# Substitutions in a minibinder against a DNA-(apurinic or apyrimidinic site) lyase

The target is a DNA-(apurinic or apyrimidinic site) lyase from Micrococcales.

Target sequence: MPEGDTVMWAAARLNRALLGQRLTRTDLRTPRLATVDLSGRECLPVVTHGKHMLHRLEGGVTIHSHFKMEGRWSLLPAPSTLQGRAAAGAEADVRRAVTAHTTRALLYTPRTLAVGSKLGVLDVLETAREGDVVGHLGPDLLADDWDDGGRGRALDNLRAQPERPVGEALLDQRLVAGLGTFWISEMLWVHRILPWTQLAAMPDGVLEAVLDDARRLMLVSGRTGVQSSTGDARAGQDRYVHARSGMACLRCNDTIRVAMAGDPGRERTLFSCPTCQGGLAPNDDGRPQGVLRERKKTGKRYKG

Starting minibinder: MTKEEREKLIKELEEALKPYEKIVDKIADLTNYNEEFRELFMKIFGMNEEQLEMFKKGMKVIHSAVEEIIEELKSM

The predicted pose of the binder on its target:
Amino acid sequence: MPEGDTVMWAAARLNRALLGQRLTRTDLRTPRLATVDLSGRECLPVVTHGKHMLHRLEGGVTIHSHFKMEGRWSLLPAPSTLQGRAAAGAEADVRRAVTAHTTRALLYTPRTLAVGSKLGVLDVLETAREGDVVGHLGPDLLADDWDDGGRGRALDNLRAQPERPVGEALLDQRLVAGLGTFWISEMLWVHRILPWTQLAAMPDGVLEAVLDDARRLMLVSGRTGVQSSTGDARAGQDRYVHARSGMACLRCNDTIRVAMAGDPGRERTLFSCPTCQGGLAPNDDGRPQGVLRERKKTGKRYKG
Amino acid sequence: MTKEEREKLIKELEEALKPYEKIVDKIADLTNYNEEFRELFMKIFGMNEEQLEMFKKGMKVIHSAVEEIIEELKSM
């Protein structure tokens, strides 16, 4: 699941591979960007805010991307470095990346080809205007300076919404940035809070603990490339509730539920245990739900 | 547009994209990695290298545009 941890991990890899190199060719495959050519620009740091990635380039230009549900950036050897039989596997990978309709961006440097696949957002803007795409967002849960004001501002933002259910409030990137449905479902289960509990009704100290634990585990995930709430990376053992509706709760054996959170048209699915978390979603009638299968893409391939 | 009309249009666009994706990938692969096919393609249409690259780019851009339209319809 692309959340702030996934974006942080990808940015670190992109920085190690691209920083200081000059783009030799670019291919940006969206209507708005079809004629944009960024060749010759030096790659500056890739920075992140929540789920947003900002690839800064020489001359005050930024490539903005957002992974949404399935987006990723991957790295391949530059085609110009591939020679001989030993390179055949890498040549096939480059060929697939170049030909695939799912590739939205190709960034070539002398040594590296960065491939942006299934990017939910891809845009180019002036670096001085990055505020247009991230300036409305809440504090980044994974920011280095989180403990120097960001945490307090995030708590203030959330507490200004006392009637709002905690699950949908944590999904709102304007209040705190970087959380998605995986980490929200997992952390609310760990802390025994129903995602539809109003913020004002949460026990004292629990909201802080949820944010603090989410940050701690997401930083581990972002540094290692392994997304796990349990500490176990093995498929089917890396989570307590997310994508486990219809299965037994690992703590109490009650059946995990799934329900929509948020406003119509912007709903996201959240997972919870009725026994451990003290109820059902308001829109859940308690009738049997089907077993939701784990997505094949999210497990072992996350490892860099 | 009603919710039902929107859902029908989304389905129609998604179904149209499936065969288009196969064509886009196949043409891109052949014109990139089969020199005989690339030369034949350019000869048939009277294209130079720059025009072929623009054509290939345009096919990918059309796919991206339709996906953006679908996502906008889903968010309504």
């Amino acid at each position: 699941m692309p959340e702030g941890d996934t974006v942080m991990w990808a940015a670190a890899r992109l920085n190690r591979a691209l920083l200081g190199q000059r783009l030799t060719r670019t291919d940006l495959r969206t209507p708005r960007l079809a004629t944009v050519d960024l060749s010759g620009r030096e790659c500056l740091p890739v920075v992140t805010h929540g789920k947003h990635m900002l690839h800064r380039l020489e001359g005050g230009v930024t490539i903005h991307s957002h992974f949404k549900m399935e987006g990723r950036w991957s790295l391949l050897p530059a085609p110009s470095t591939l020679q001989g039989r030993a390179a055949a596997g890498a040549e096939a990978d480059v060929r697939r990346a170049v030909t695939a309709h799912t590739t939205r961006a190709l960034l070539y440097t002398p040594r590296t080809l960065a491939v942006g696949s299934k990017l939910g957002v891809l845009d180019v803007l002036e670096t001085a205007r990055e505020g247009d795409v991230v300036g409305h967002l809440g504090p980044d849960l994974l920011a280095d300076d989180w403990d120097d004001g960001g945490r307090g501002r995030a708590l203030d933002n959330l507490r200004a919404q006392p009637e709002r259910p905690v699950g949908e409030a944590l999904l709102d990137q304007r209040l705190v940035a970087g959380l998605g449905t995986f980490w929200i479902s997992e952390m609310l289960w760990v802390h025994r809070i129903l995602p539809w509990t109003q913020l004002a009704a949460m026990p004292d100290g629990v909201l802080e603990a949820v944010l603090d634990d989410a940050r701690r585990l997401m930083l581990v995930s972002g540094r290692t490339g392994v997304q796990s709430s349990t500490g176990d990376a093995r498929a089917g053992q890396d989570r307590y509730v997310h994508a486990r509706s219809g299965m037994a709760c690992l703590r109490c054996n009650d059946t995990i539920r799934v329900a929509m959170a948020g406003d119509p048209g912007r709903e996201r699915t959240l997972f919870s245990c009725p026994t451990c978390q003290g109820g059902l979603a308001p829109n859940d009638d308690g009738r049997p739900q089907g077993v939701l299968r784990e997505r094949k893409k999210t497990g072992k391939r996350y490892k860099g | 547009m009603t919710k039902e009309e929107r859902e029908k249009l989304i389905k129609e666009l998604e179904e149209a994209l499936k065969p288009y994706e196969k064509i886009v990938d196949k043409i891109a692969d052949l014109t990139n990695y089969n020199e005989e096919f690339r030369e034949l393609f350019m000869k048939i249409f009277g294209m130079n290298e720059e025009q072929l690259e623009m054509f290939k780019k345009g096919m990918k851009v059309i796919h991206s545009a339709v996906e953006e339209i679908i996502e906008e319809l889903k968010s309504m």

All structures and changes in binding described here are computed predictions, not laboratory measurements.

## p.Ser64Tyr

Ser64, in helix 3 of the binder, hydrogen-bonds to the backbone of target Arg29 and rests against target Arg104. Here p.Ser64Tyr lowers predicted binding, so the starting design remains the reference, the best design so far. The variant cannot be placed reliably on the target. A plausible reason is that an aromatic ring needs more room than serine's position beside the target backbone allows.

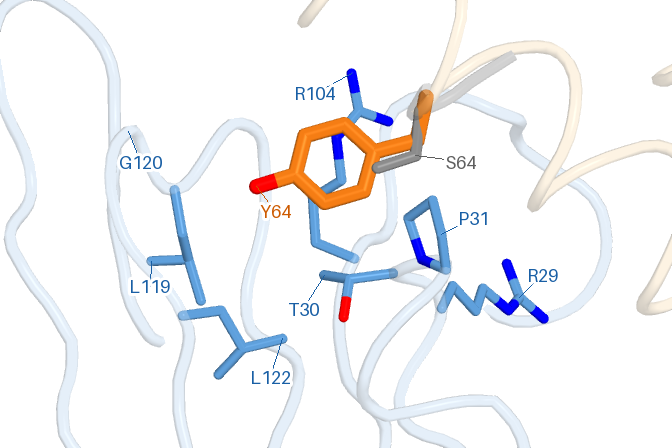
The p.Ser64Tyr site, with the old side chain in gray, the new one in orange, and target residues, including Arg29, Pro31 and Arg104, in blue. Throughout, dashed lines are the polar contacts of just the one model drawn; the text follows the consensus of the predictions, so the two can differ.

## p.Ser64Gln

Glutamine replaces the same binder serine, next to target Arg29 and Arg104, with a longer side chain that is still polar. In terms of predicted binding, p.Ser64Gln makes the binder inferior to the reference. No dependable bound arrangement emerges, which suggests that the ability to form hydrogen bonds does not make up for added length.

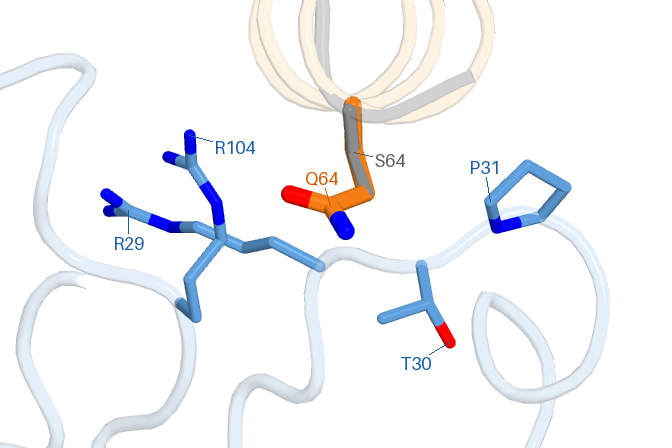
The p.Ser64Gln site with target Arg29, Thr30, Pro31 and Arg104.

## p.Glu68Val

Binder Glu68, a turn further along helix 3, only grazes target Thr30 and Pro31. The p.Glu68Val variant shows poorer computed binding and is set aside. Its placement is uncertain, and such faint original contacts do not explain the loss. The negative charge may matter near this arginine-bearing target loop.

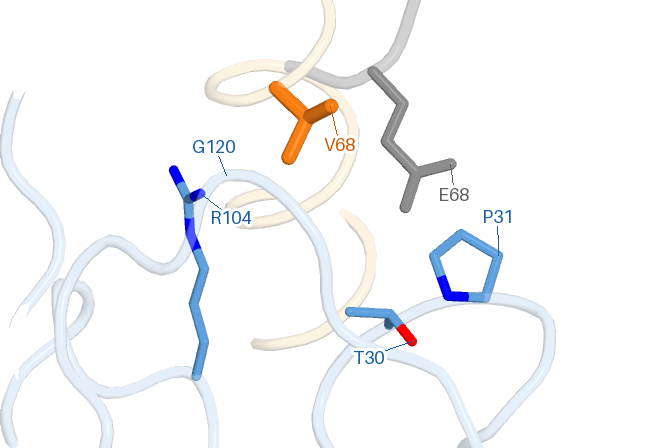
The p.Glu68Val site with target Thr30, Pro31, Arg104 and Gly120.

## p.Phe45Met

Phe45 lies in binder helix 2 and has no persistent contact with the target. Here p.Phe45Met keeps predicted binding steady, and the reference is retained. Methionine likewise stays out of the interface. Elsewhere, binder Ser64 loses its hydrogen bond to target Arg29 and its contact with target Arg104, apparently at little cost, so those interactions may be dispensable.

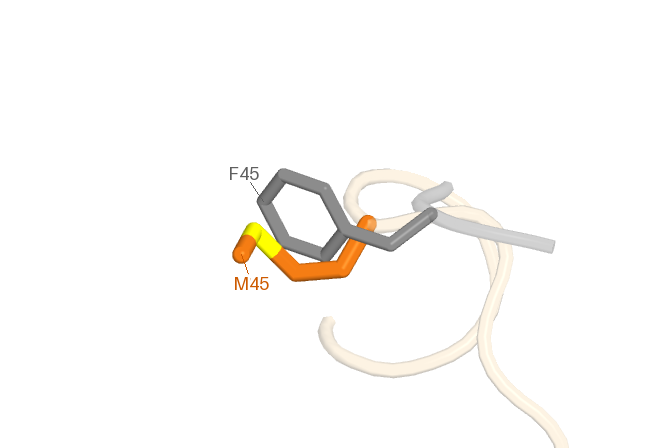
The p.Phe45Met site, with no target residue near enough to be drawn.

## p.Ser64Asp

Aspartate puts a negative charge where binder Ser64 meets target Arg104 and the backbone of target Arg29. For binding the target, p.Ser64Asp is predicted to leave the binder inferior to the reference. Its contacts cannot be assigned with confidence. The nearby arginines might seem to invite an acid, but aromatic, amide and acidic replacements all fare worse. Each is larger than serine, which points to limited space as a shared cause.

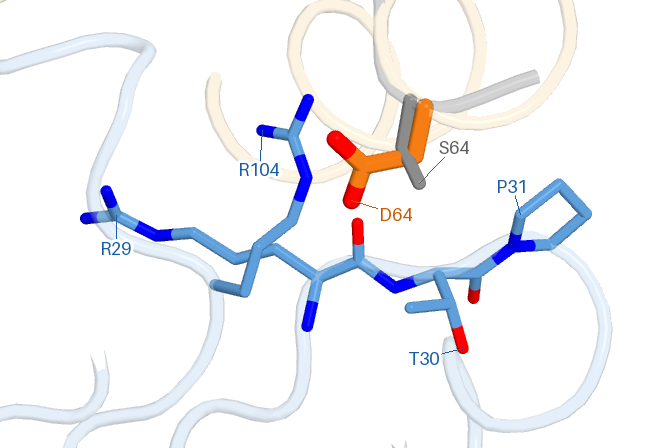
The p.Ser64Asp variant laid onto the reference pose, with target Arg29, Thr30, Pro31 and Arg104.

## p.Lys57Ile

Lys57, in binder helix 3, forms a salt bridge with target Asp27 and hydrogen-bonds to the target backbone at Leu28 and Ala34. It also lies against target Asp27, Arg29 and Ala34. The p.Lys57Ile variant shows poorer modelled binding, so lysine stays. No trustworthy complex is obtained. Isoleucine offers hydrocarbon surface but lacks the ammonium group needed for the salt bridge and hydrogen bonds, which probably anchor this part of the helix.

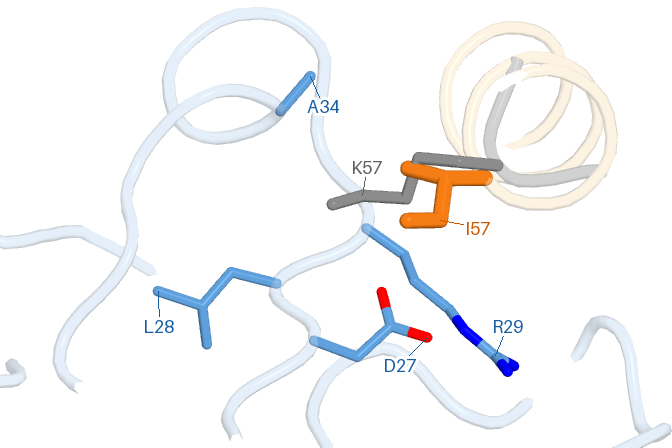
The p.Lys57Ile variant laid onto the reference pose, with target Asp27, Leu28, Arg29 and Ala34.

## p.Glu68Tyr

Tyrosine brings a large, neutral ring to the place where binder Glu68 brushes target Thr30 and Pro31. Here p.Glu68Tyr lowers computed binding relative to the reference, and the variant's position on the target is unresolved. Since both a small branched residue and a large aromatic one do worse, loss of the carboxylate is a likelier explanation than size.

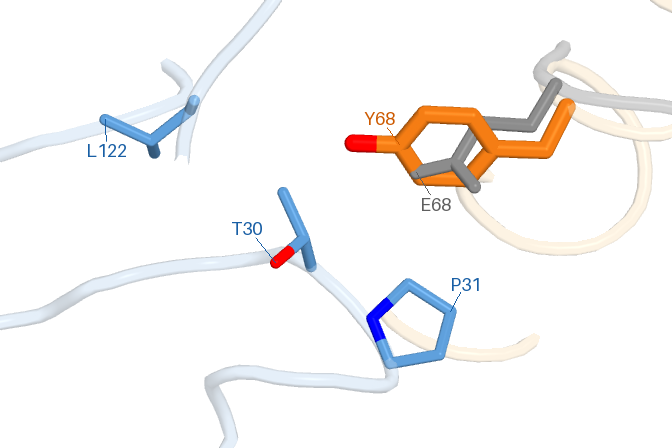
The p.Glu68Tyr variant laid onto the reference pose, with target Thr30, Pro31 and Leu122.

## p.His63Gln

His63, in binder helix 3, leans against His101 in a target loop. In terms of predicted binding, p.His63Gln puts the binder below the reference. The new contacts are too uncertain to describe. A flat imidazole ring may support the target histidine better than a flexible amide side chain can.

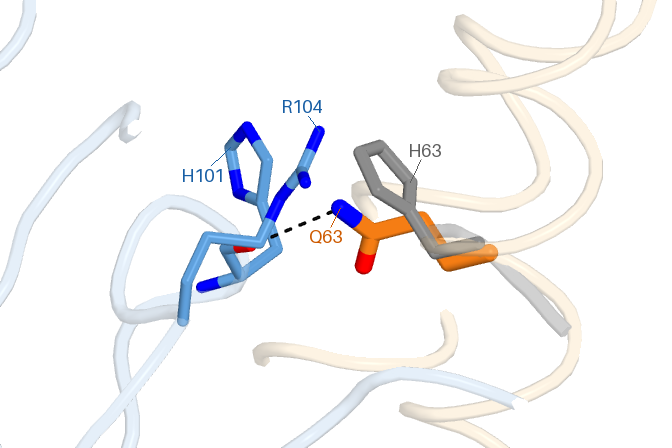
The p.His63Gln site with target His101 and Arg104.

## p.Asp25Tyr

From binder helix 1, Asp25 sits against target His101 and hydrogen-bonds to both its backbone and its side chain. The p.Asp25Tyr variant shows poorer predicted binding and is not kept. It has no well-defined binding geometry. The bulky phenol presumably cannot reproduce the hydrogen bonds that a short carboxylate makes with this loop.

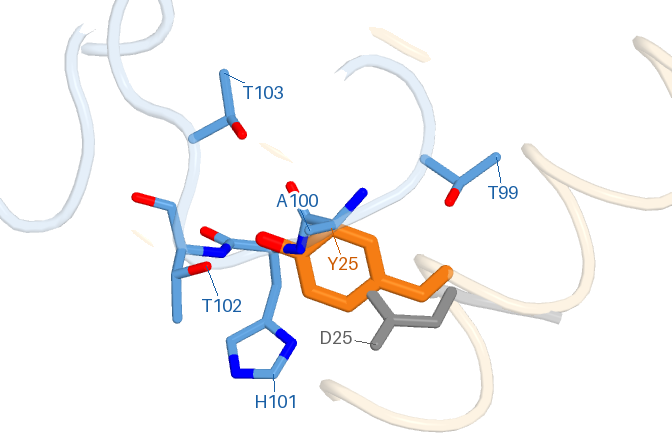
The p.Asp25Tyr variant laid onto the reference pose, with target residues Thr99 through Thr103.

## p.Ala65Gly

The methyl group of Ala65, in binder helix 3, rests on target Pro31. Here p.Ala65Gly raises predicted binding, and the variant becomes the reference. Glycine only skims the proline. Less packing and a residue that usually destabilizes helices would ordinarily be drawbacks, so the contacts alone do not explain the gain. Removing the methyl may let the helix settle more comfortably against the target loop.

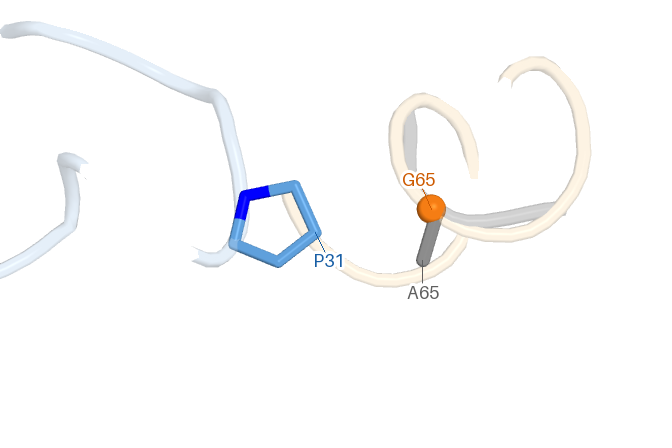
The p.Ala65Gly site with target Pro31.

## p.Lys60His

In the Gly65 reference, Lys60 of binder helix 3 hydrogen-bonds to the target backbone at Val98 and Thr99. It also lies against target Arg29, bringing positive charges close together. In terms of predicted binding, p.Lys60His makes the binder far superior to the reference, and it is carried forward with Gly65.

His60 still rests on Arg29, but the backbone hydrogen bonds and the close pairing of like charges are gone. Elsewhere, binder Glu21 gains a hydrogen bond to target His101, binder Val24 comes against that same histidine, and binder Lys57 gains packing with target Asp27. Histidine is mostly uncharged at neutral pH, so relief of repulsion, together with a closer fit nearby, probably outweighs the lost bonds.

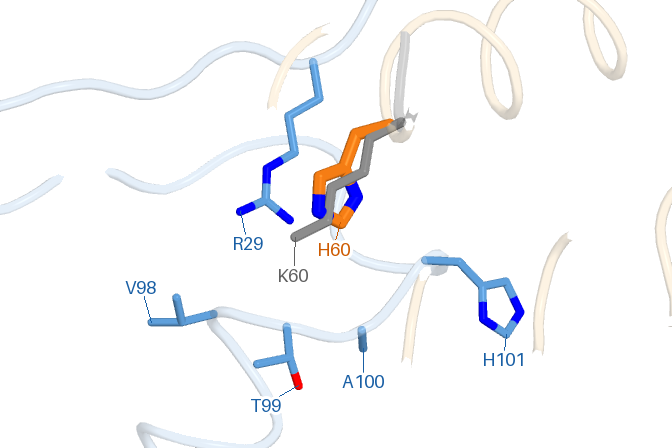
The p.Lys60His site with target Arg29 and Val98 through His101.

## p.Ala28Ser

Ala28, in binder helix 1, touches target Thr99. The p.Ala28Ser variant shows essentially unchanged computed binding, and the reference keeps its alanine. Serine makes the same contact without adding a hydrogen bond to the target, so its hydroxyl seems to be merely tolerated.

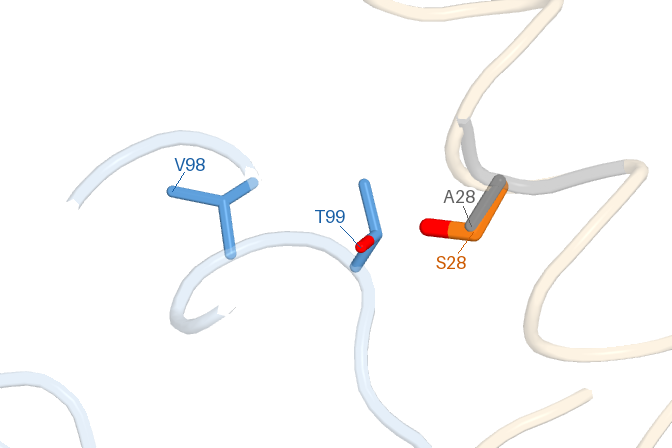
The p.Ala28Ser site with target Val98 and Thr99.

## p.Ile44Val

Ile44, in binder helix 2, makes no lasting contact with the target. Here p.Ile44Val keeps modelled binding steady and is not adopted. Valine does not engage the target either, and a modest trim outside the interface probably leaves the binding face intact.

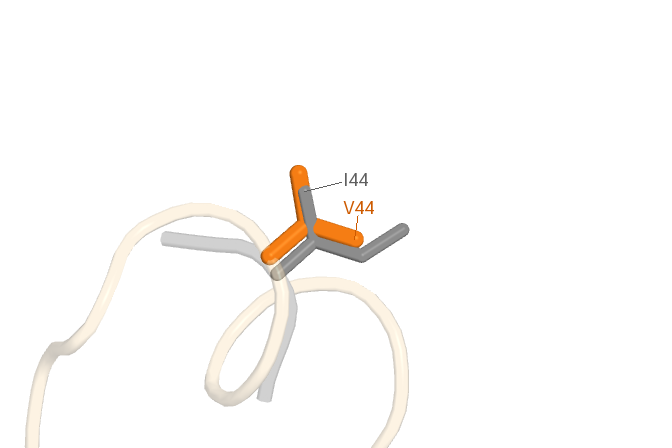
The p.Ile44Val site, with no target residue close enough to appear.

## p.Asp25Leu

Leucine is branched like aspartate but nonpolar, and it replaces the binder residue that hydrogen-bonds to the backbone and ring of target His101. In terms of expected binding, p.Asp25Leu makes the binder far inferior to the reference.

Leu25 rests on target Thr99 and no longer engages His101. Binder Glu21 also loses its hydrogen bond to that histidine, binder Val24 loses contact with it, and binder Lys57 no longer packs against target Ala34. Together with the tyrosine result, this suggests that Asp25 holds the target loop in register for the surrounding contacts.

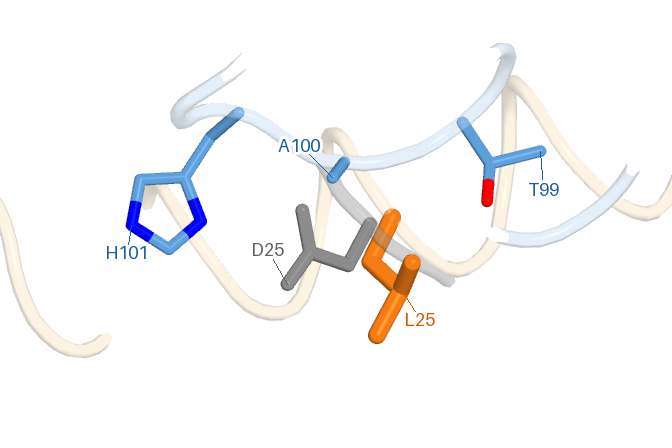
The p.Asp25Leu site with target Thr99, Ala100 and His101.

## p.Val24Gln

Val24, in binder helix 1, presents a compact nonpolar surface to target His101. The p.Val24Gln variant shows poorer predicted binding, so the reference stands. Glutamine still touches His101, but binder Lys57 loses its packing against target Asp27, and binder Val61 parts from target Arg29 and Thr30. The longer side chain may shift the binder enough to loosen helix 3 from the target.

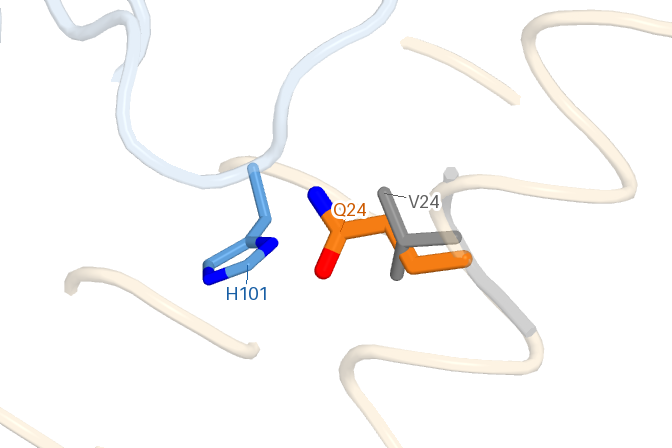
The p.Val24Gln site with target His101.

## The design carrying p.Lys60His/p.Ala65Gly

The best design overall is p.Lys60His/p.Ala65Gly. It is predicted to bind far better than the starting design, and its interface is modelled with confidence.

Final sequence: MTKEEREKLIKELEEALKPYEKIVDKIADLTNYNEEFRELFMKIFGMNEEQLEMFKKGMHVIHSGVEEIIEELKSM

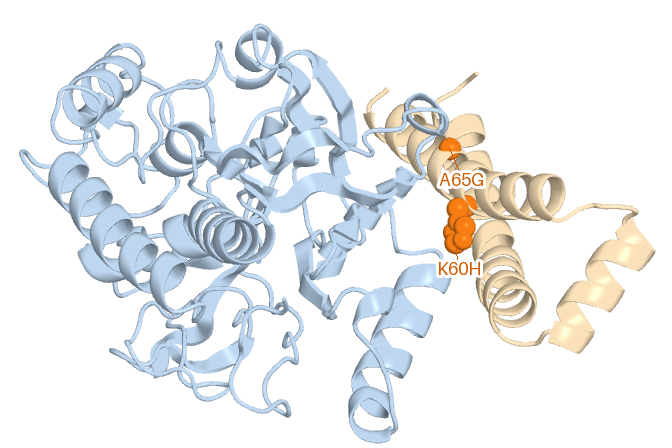
The whole complex, with the target in pale blue, the binder in pale orange and the p.Lys60His/p.Ala65Gly substitutions as orange spheres.

## What the target asks of a binder

The predictions favor a binder whose helices 1 and 3 engage the target from Asp27 to Ala34 and from Arg95 to Arg104. Target His101 is best served by hydrogen bonds from a short carboxylate at binder position 25, supported by binder Glu21, a compact nonpolar Val24 and the ring of His63. Binder Ala28 and Tyr33 cover target Thr99, while binder Val61 lies along target Arg29 to Pro31.

Complementary charges are also favored. Binder Lys57 pairs with target Asp27, and in the final complex binder Asp29, Glu67 and Glu68 pair with target Arg95, Arg104 and Arg32, respectively. Beside target Arg29, a largely neutral histidine at binder position 60 is much preferred to lysine. Further along helix 3, small residues do best, with serine at 64 and glycine at 65.

The predictions argue against enlarging binder position 64, placing a positive charge at 60, lengthening 24 to glutamine, giving up the ring at 63, or removing the charges at 25, 57 and 68. Conservative substitutions at 28, 44 and 45 make little computed difference.